# Reading a minibinder's interface with muconolactone Delta-isomerase

The target is muconolactone Delta-isomerase: MALFHVRMDVAIPRDLDPKVRDETIAKEKAYSQELQRSGKWPEIWRIVGQYSNISIFDVESADELHEILWNLPLFPYMNIEIMPLTKHGSDVK

The starting minibinder is: SAAERERIFQKIANALRYDLRKRLRERGEDPDISDEAFARVAERFRAYMREKYGGQYPALSKEEKKELLDKFEAIHAEVKRELQ

Here is the predicted structure of the unmutated complex.
């Protein structure tokens, strides 16, 4: 079990076929919702004013995180920053 | 733009480098891909991707990603032999 903070900044090419873009965005949403329901993606937050998010992943390993991110339909159009996390000694939970 | 296409290429190539290292490790082979080896692989893979996609990079299916990994690995095997 490992926690990761992940920032994703999305820039879809303007010349991508609009039908393909819309289908890819729909697939992205469905994929992320499946992972959220599974507990592997417990938090996703909009960075205000940007096509970007801050997310927390709760996965078995860095290899699992890589597989999840690589399988995002929008992965090629993303800048992704990853920070591994662990429980803070001051946490009351 | 050319800068945008290069950025997308680098994202794909780096993900494939990660997957290739994992594939090698799982087979009990040396997973290290030196910077020199990666540079040579990336150069050839860039040419392959440009030929295959015409300088445009659509969203890739899972099947396409596997095909790209297989090609990336084949190029790496050629480069590794040349560096011996």
């Amino acid at each position: 079990m490992a926690l990761f903070h992940v920032r994703m900044d999305v820039a879809i090419p303007r010349d991508l076929d609009p039908k393909v873009r819309d289908e890819t965005i729909a697939k992205e949403k469905a994929y992320s919702q499946e992972l959220q329901r599974s507990g592997k993606w417990p938090e996703i937050w909009r960075i205000v004013g940007q096509y970007s998010n801050i997310s927390i992943f709760d996965v078995e390993s860095a290899d699992e995180l890589h597989e999840i991110l690589w399988n995002l339909p929008l992965f090629p159009y993303m800048n992704i920053e990853i920070m591994p996390l662990t429980k803070h000694g001051s946490d009351v939970k | 733009s050319a800068a945008e296409r290069e950025r997308i290429f680098q994202k794909i190539a780096n993900a494939l480098r990660y997957d290739l290292r994992k594939r090698l490790r799982e087979r009990g082979e040396d997973p290290d891909i030196s910077d020199e080896a990666f540079a040579r692989v990336a150069e050839r893979f860039r040419a392959y991707m440009r030929e295959k996609y015409g300088g445009q990079y659509p969203a890739l299916s899972k099947e396409e990603k596997k095909e790209l990994l297989d090609k990336f690995e084949a190029i790496h095997a050629e480069v590794k032999r040349e560096l011996q």

All structures and binding effects described here are computed, not measured.

## Helix 1 and the binder's loop

Q: Binder K11 and A15 both rest against target F75. K11 also hydrogen-bonds to the target's M78 backbone, and A15 meets its W70. Assume K11I/A15I were introduced. Is binding predicted to drop?

A: Yes, sharply. No reliable bound structure emerges, perhaps because branched isoleucines crowd a close fit. Only improvements carry forward, so the start remains the running best.

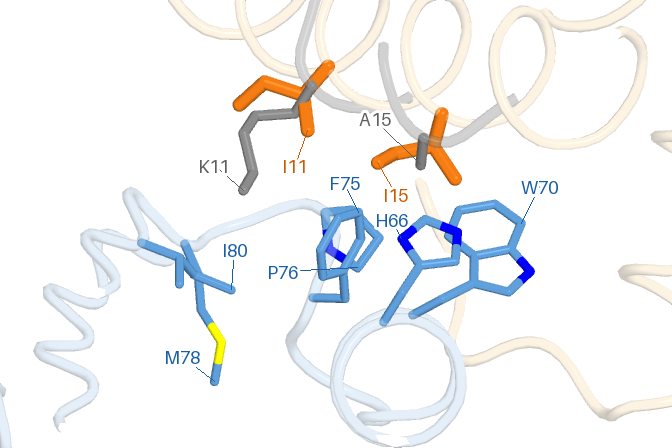
A15I and K11I near target W70, F75 and M78, with old side chains gray, new ones orange and target residues blue. Each close-up shows one of several predicted models, with close polar atoms joined by dashes; the text goes by what most predictions agree on, which may be fewer bonds.

Q: A15 sits against target W70 and F75, while loop residue Q56 grazes target D15. Does A15M/Q56S improve predicted binding?

A: No, it makes it much worse, and the binder cannot be placed with confidence. Position 15 may have little room, though neither enlargement is tested alone.

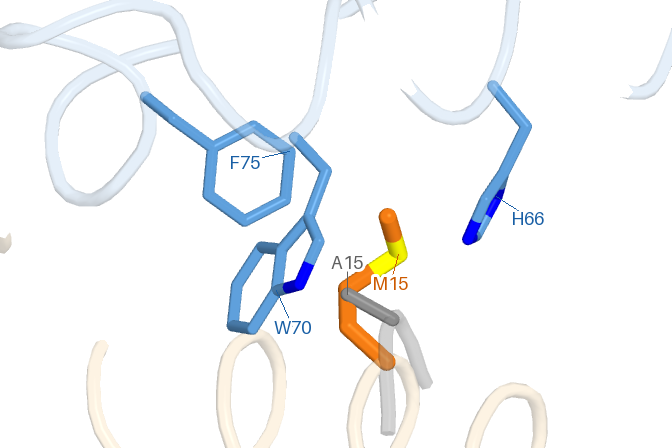
A15M beside target H66, W70 and F75.

Q: K11 contacts target F75 and M78, while L60 has no lasting contact. Is the K11N/L60W variant a weaker or stronger partner?

A: Stronger, the prediction says, and both mutations are kept. N11 hydrogen-bonds to the target backbone at P76 and M78, and W60 brushes target W70 and P76. Elsewhere, A15 and Q56 gain hydrogen bonds while D19 loses one. A short amide plausibly suits this exposed backbone, but either mutation could be responsible.

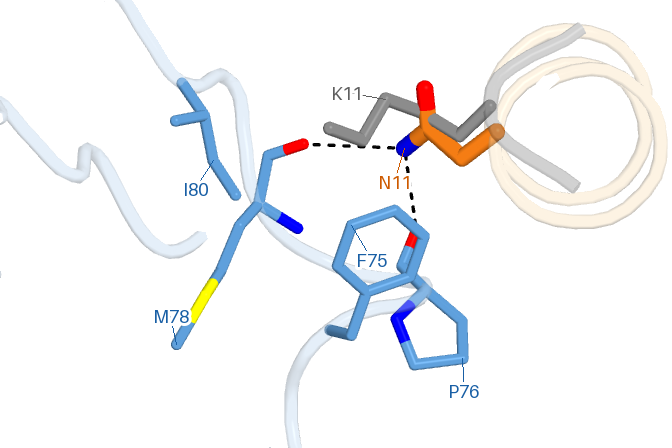
K11N beside target F75, P76 and M78.

## Around target W70

Q: E4 lies against target P13, near the like-charged D15. K65 leans on target W70 and hydrogen-bonds to its backbone. What happens to affinity with E4D/K65Y?

A: Predicted affinity falls steeply, with no trustworthy complex to inspect. Tyrosine probably cannot reproduce the flexible lysine's backbone bond, though shortening E4 may also matter.

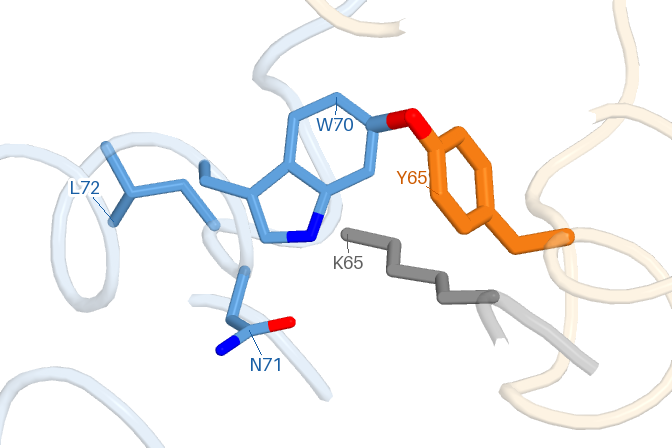
K65Y beside target W70, N71 and L72.

Q: N11 bonds to the target's P76 and M78 backbone, D19 bonds to its H66, and W60 skims its W70 and P76. Is N11K/D19F/W60L worse at binding than the running best?

A: Yes, far worse in the prediction, and its placement is uncertain. Two mutations merely restore starting residues, so suspicion falls on D19F, which replaces a hydrogen-bonding carboxylate with a bulky ring.

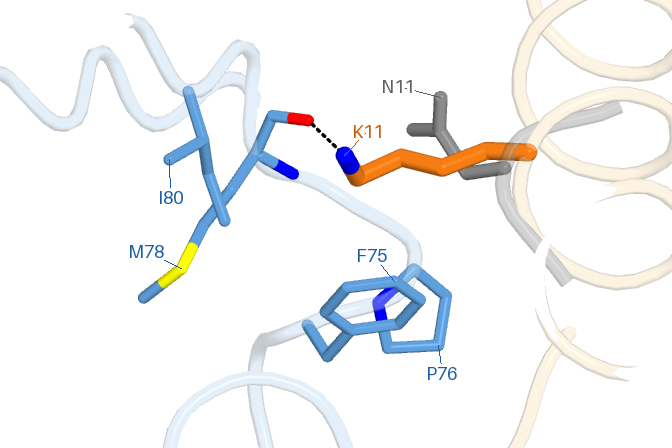
N11K beside target F75, P76 and M78.

Q: I12 nestles against target W70 and P76. Y18 hydrogen-bonds to target D63 and rests on target H66. Does I12F/Y18W improve predicted binding?

A: No, it makes it far worse, leaving no dependable bound arrangement. Both larger side chains may be hard to fit, and tryptophan lacks tyrosine's hydroxyl.

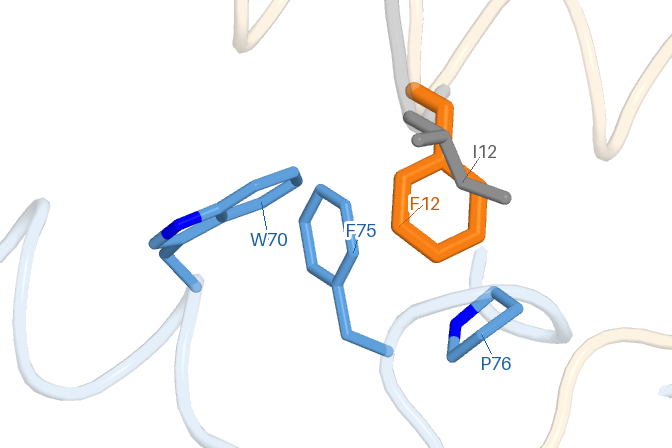
I12F beside target W70, F75 and P76.

Q: K22 lies against target D63, and K65 holds target W70 by packing and a backbone bond. Assume K22E/K65R were introduced. Is binding predicted to drop?

A: Yes, by a lot. E22 puts a negative charge beside target D63, a likely source of repulsion. R65 still touches target W70 but bonds to target N71 instead, which may add to the cost.

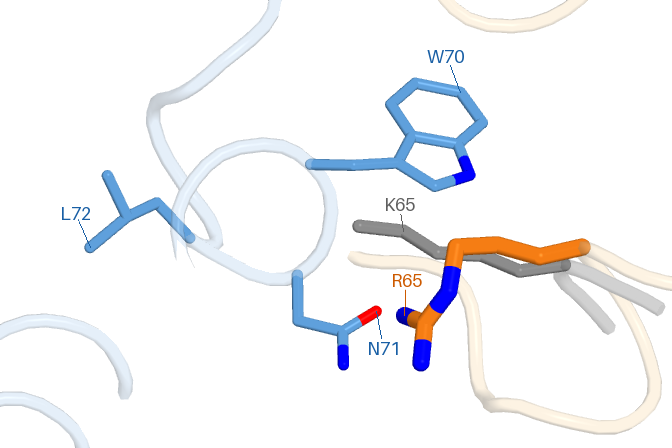
K65R beside target W70, N71 and L72.

## The rim and the loop

Q: Neither Q10 in helix 1 nor E51 in helix 2 steadily touches the target. Is the Q10L/E51K variant a weaker or stronger partner?

A: Stronger, as modelled, and both mutations carry forward. Neither new residue makes a lasting contact. A salt bridge appears between binder R5 and target D15, but the contacts do not show how the mutations help.

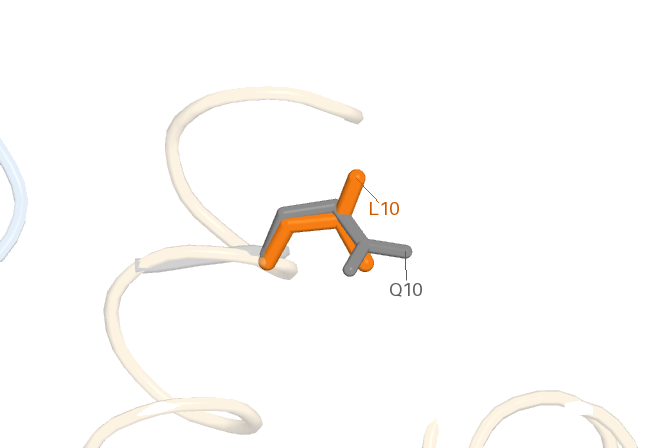
Q10L, with no target residue close enough to draw.

Q: E4 touches target P13. Q56 hydrogen-bonds to the target backbone at D15 and D17 and rests on target L16. What happens to affinity with E4L/Q56K?

A: Computed affinity falls greatly. L4 only skims target A11 and P13, and K56 hardly reaches target D15. Lysine's complementary charge seems a poor trade for the amide's backbone bonds, although E4L may share the blame.

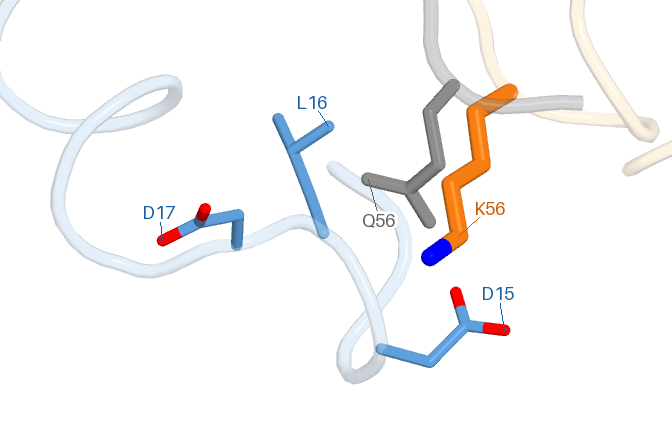
Q56K beside target D15, L16 and D17.

Q: W60 now lies against target W70, while R46 and L68 make no steady contact. Is R46A/W60F/L68M worse at binding than the running best?

A: No, it is predicted to be better, and all three are kept. F60 retains the contact with target W70, M68 joins it, and binder A59 settles against target P73. A46 stays out of contact. Fuller nonpolar packing around the tryptophan may explain the gain, but no mutation is isolated.

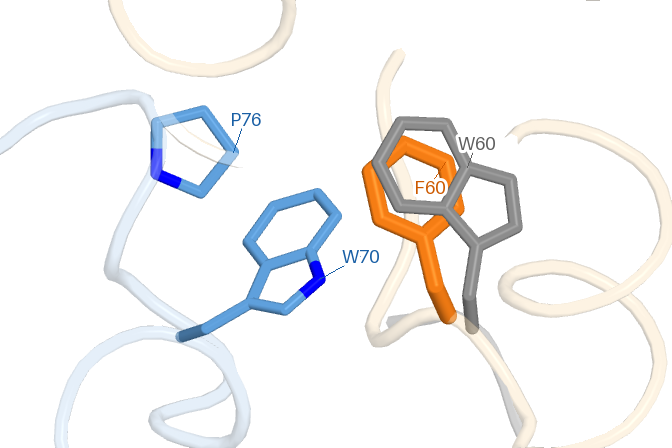
W60F beside target W70 and P76.

## Target D63 and the nonpolar patch

Q: K22 touches target D63, while K66 has no regular partner on the target. Assume K22L/K66E were introduced. Is binding predicted to drop?

A: Yes, it is predicted to drop. L22 scarcely meets target D63, and E66 gains no contact. Removing a positive charge beside the aspartate is a plausible cause, even though binder Y18 now presses against it.

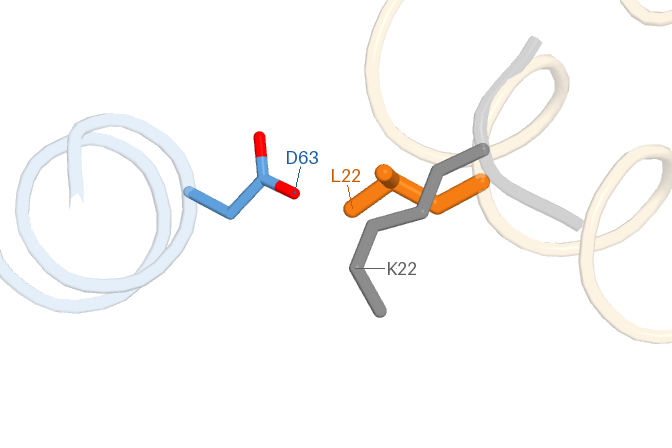
K22L beside target D63.

Q: N11 bonds to the target's P76 and M78 backbone, I12 covers its W70 and P76, and Y18 engages its D63 and H66. Does N11Y/I12N/Y18K improve predicted binding?

A: No, it makes it much worse, and no convincing complex forms. A small amide turns bulky, a nonpolar contact turns polar and an aromatic ring disappears. Any of these could spoil the fit.

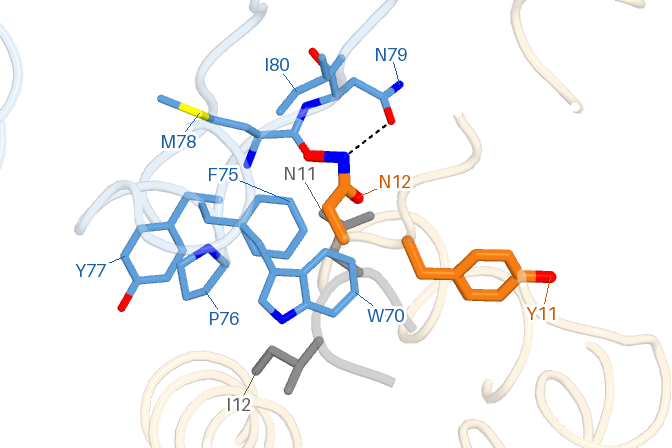
N11Y and I12N near target W70, P76 and M78.

Q: Binder L16 rests on target W70. Y57 lies against target Y77 and hydrogen-bonds to it through its own backbone. Is the L16D/Y57L variant a weaker or stronger partner?

A: Far weaker, by prediction. D16 makes only glancing contact with target W70, and L57 loses the bond and merely grazes target P13, L16 and Y77. A charge beside the tryptophan and a smaller loop residue probably both loosen the packing.

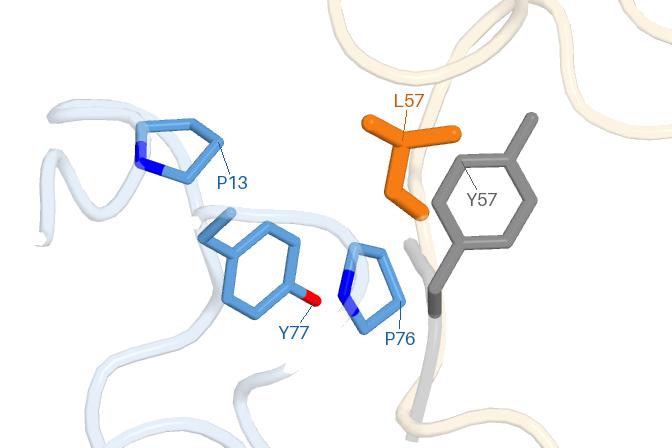
Y57L beside target P13, P76 and Y77.

## The flanks, at target V20 and D63

Q: E4 now only brushes target A11 and P13, and P58 lightly touches target V20 and T24. What happens to affinity with E4I/P58E?

A: Expected affinity falls sharply. I4 has no steady contact, and although E58 meets target V20, binder Q56 loses its hold on target D15 and L16. Proline's rigidity may help shape this loop, but its role cannot be separated from that of E4.

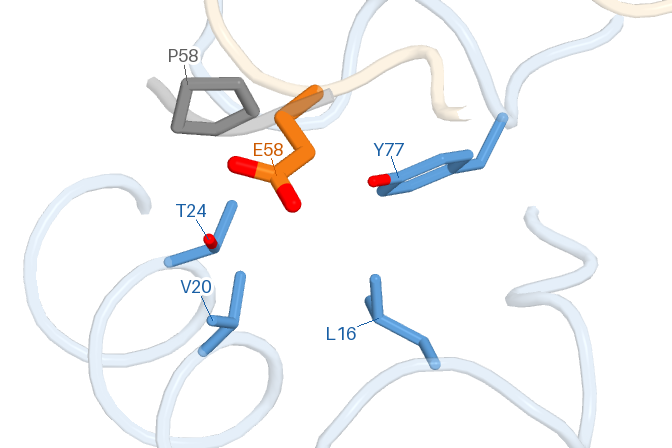
P58E near target L16, V20 and T24.

Q: R7 grazes target A11 and M78, while Y18 bonds to target D63 and lies on target H66. Is R7F/Y18F worse at binding than the running best?

A: Yes, much worse as computed. F7 gains packing against target M78 and N79, and F18 touches target D63 and H66 without the hydrogen bond. Binder K22, Q56 and F60 also lose contacts. The missing hydroxyl is a reasonable suspect, though F7 might also shift the binder.

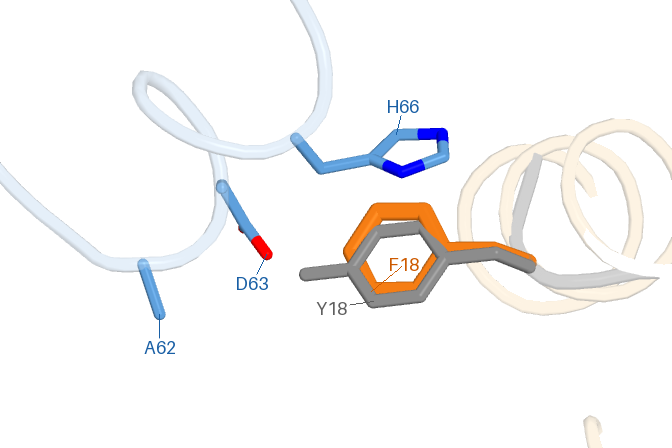
Y18F beside target A62, D63 and H66.

Q: K22 lies against target D63, and R25 forms a salt bridge with it. Assume K22Q/R25M were introduced. Is binding predicted to drop?

A: Yes, the prediction is weaker binding. Q22 hydrogen-bonds to target D63, but M25 loses touch. A neutral hydrogen bond apparently does not replace the positive charges around this aspartate.

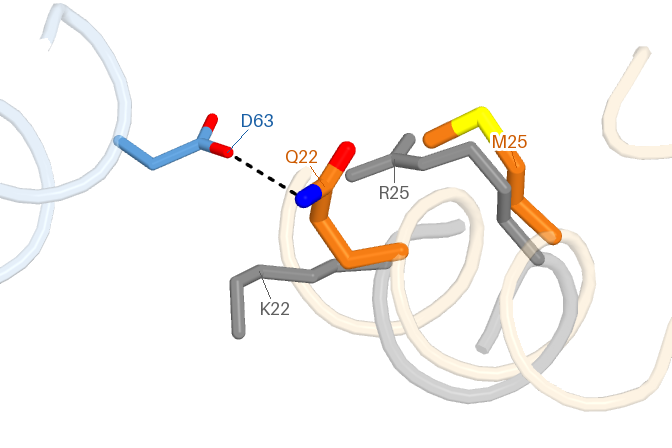
K22Q and R25M near target D63.

Q: R7 skims the target's A11 and M78, D19 hydrogen-bonds to its H66 and W70, and Y57 holds its Y77. Does R7W/D19E/Y57M improve predicted binding?

A: No, it makes it far worse, with no reliable placement. Glutamate keeps the charge but may be too long for D19's bonds. The added bulk at 7 or the lost ring at 57 could matter as much.

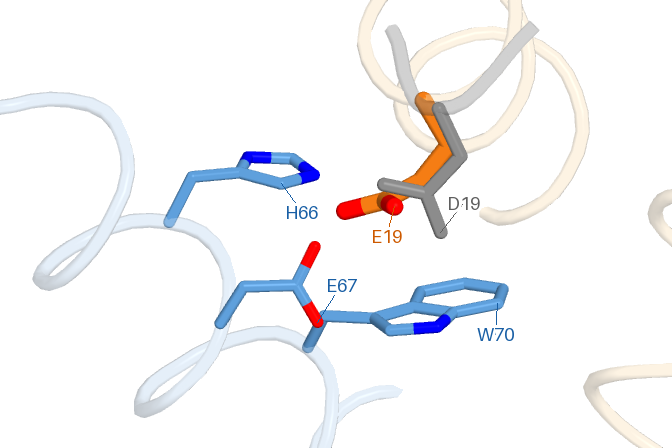
D19E beside target H66, E67 and W70.

## The whole interface

The best design carries Q10L/K11N/R46A/E51K/L60F/L68M and is predicted to bind far better than the start, with a confidently modelled interface.

Its sequence is: SAAERERIFLNIANALRYDLRKRLRERGEDPDISDEAFARVAERFAAYMRKKYGGQYPAFSKEEKKEMLDKFEAIHAEVKRELQ

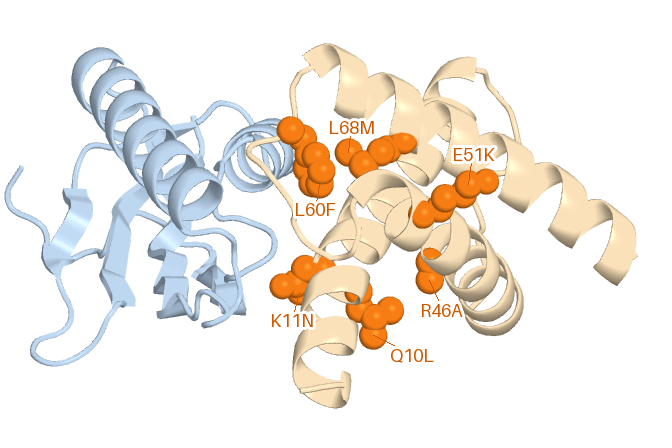
The final complex, with the target pale blue, the binder pale orange and side chains that differ from the start as orange spheres.

The predictions favor a nonpolar surface over target W70, F75 and P76, built from binder I8, I12, a small A15, L16, F60 and M68. Around it they favor well-matched polar groups: amides at 11 and 56 for the target backbone, aspartate at 19 for target H66 and W70, and lysine at 65 for that tryptophan's backbone. Target D63 appears best served by tyrosine at 18 and positive charges at 22 and 25, and target Y77 by tyrosine at 57.

Because the mutations come in groups, lessons about single positions remain inferences. With that caution, the predictions favor keeping binder E4 and P58, and avoiding extra bulk at 7, 12, 15 and 19, polar residues at 12 and 16, and neutral or acidic replacements for the positive charges facing target D63.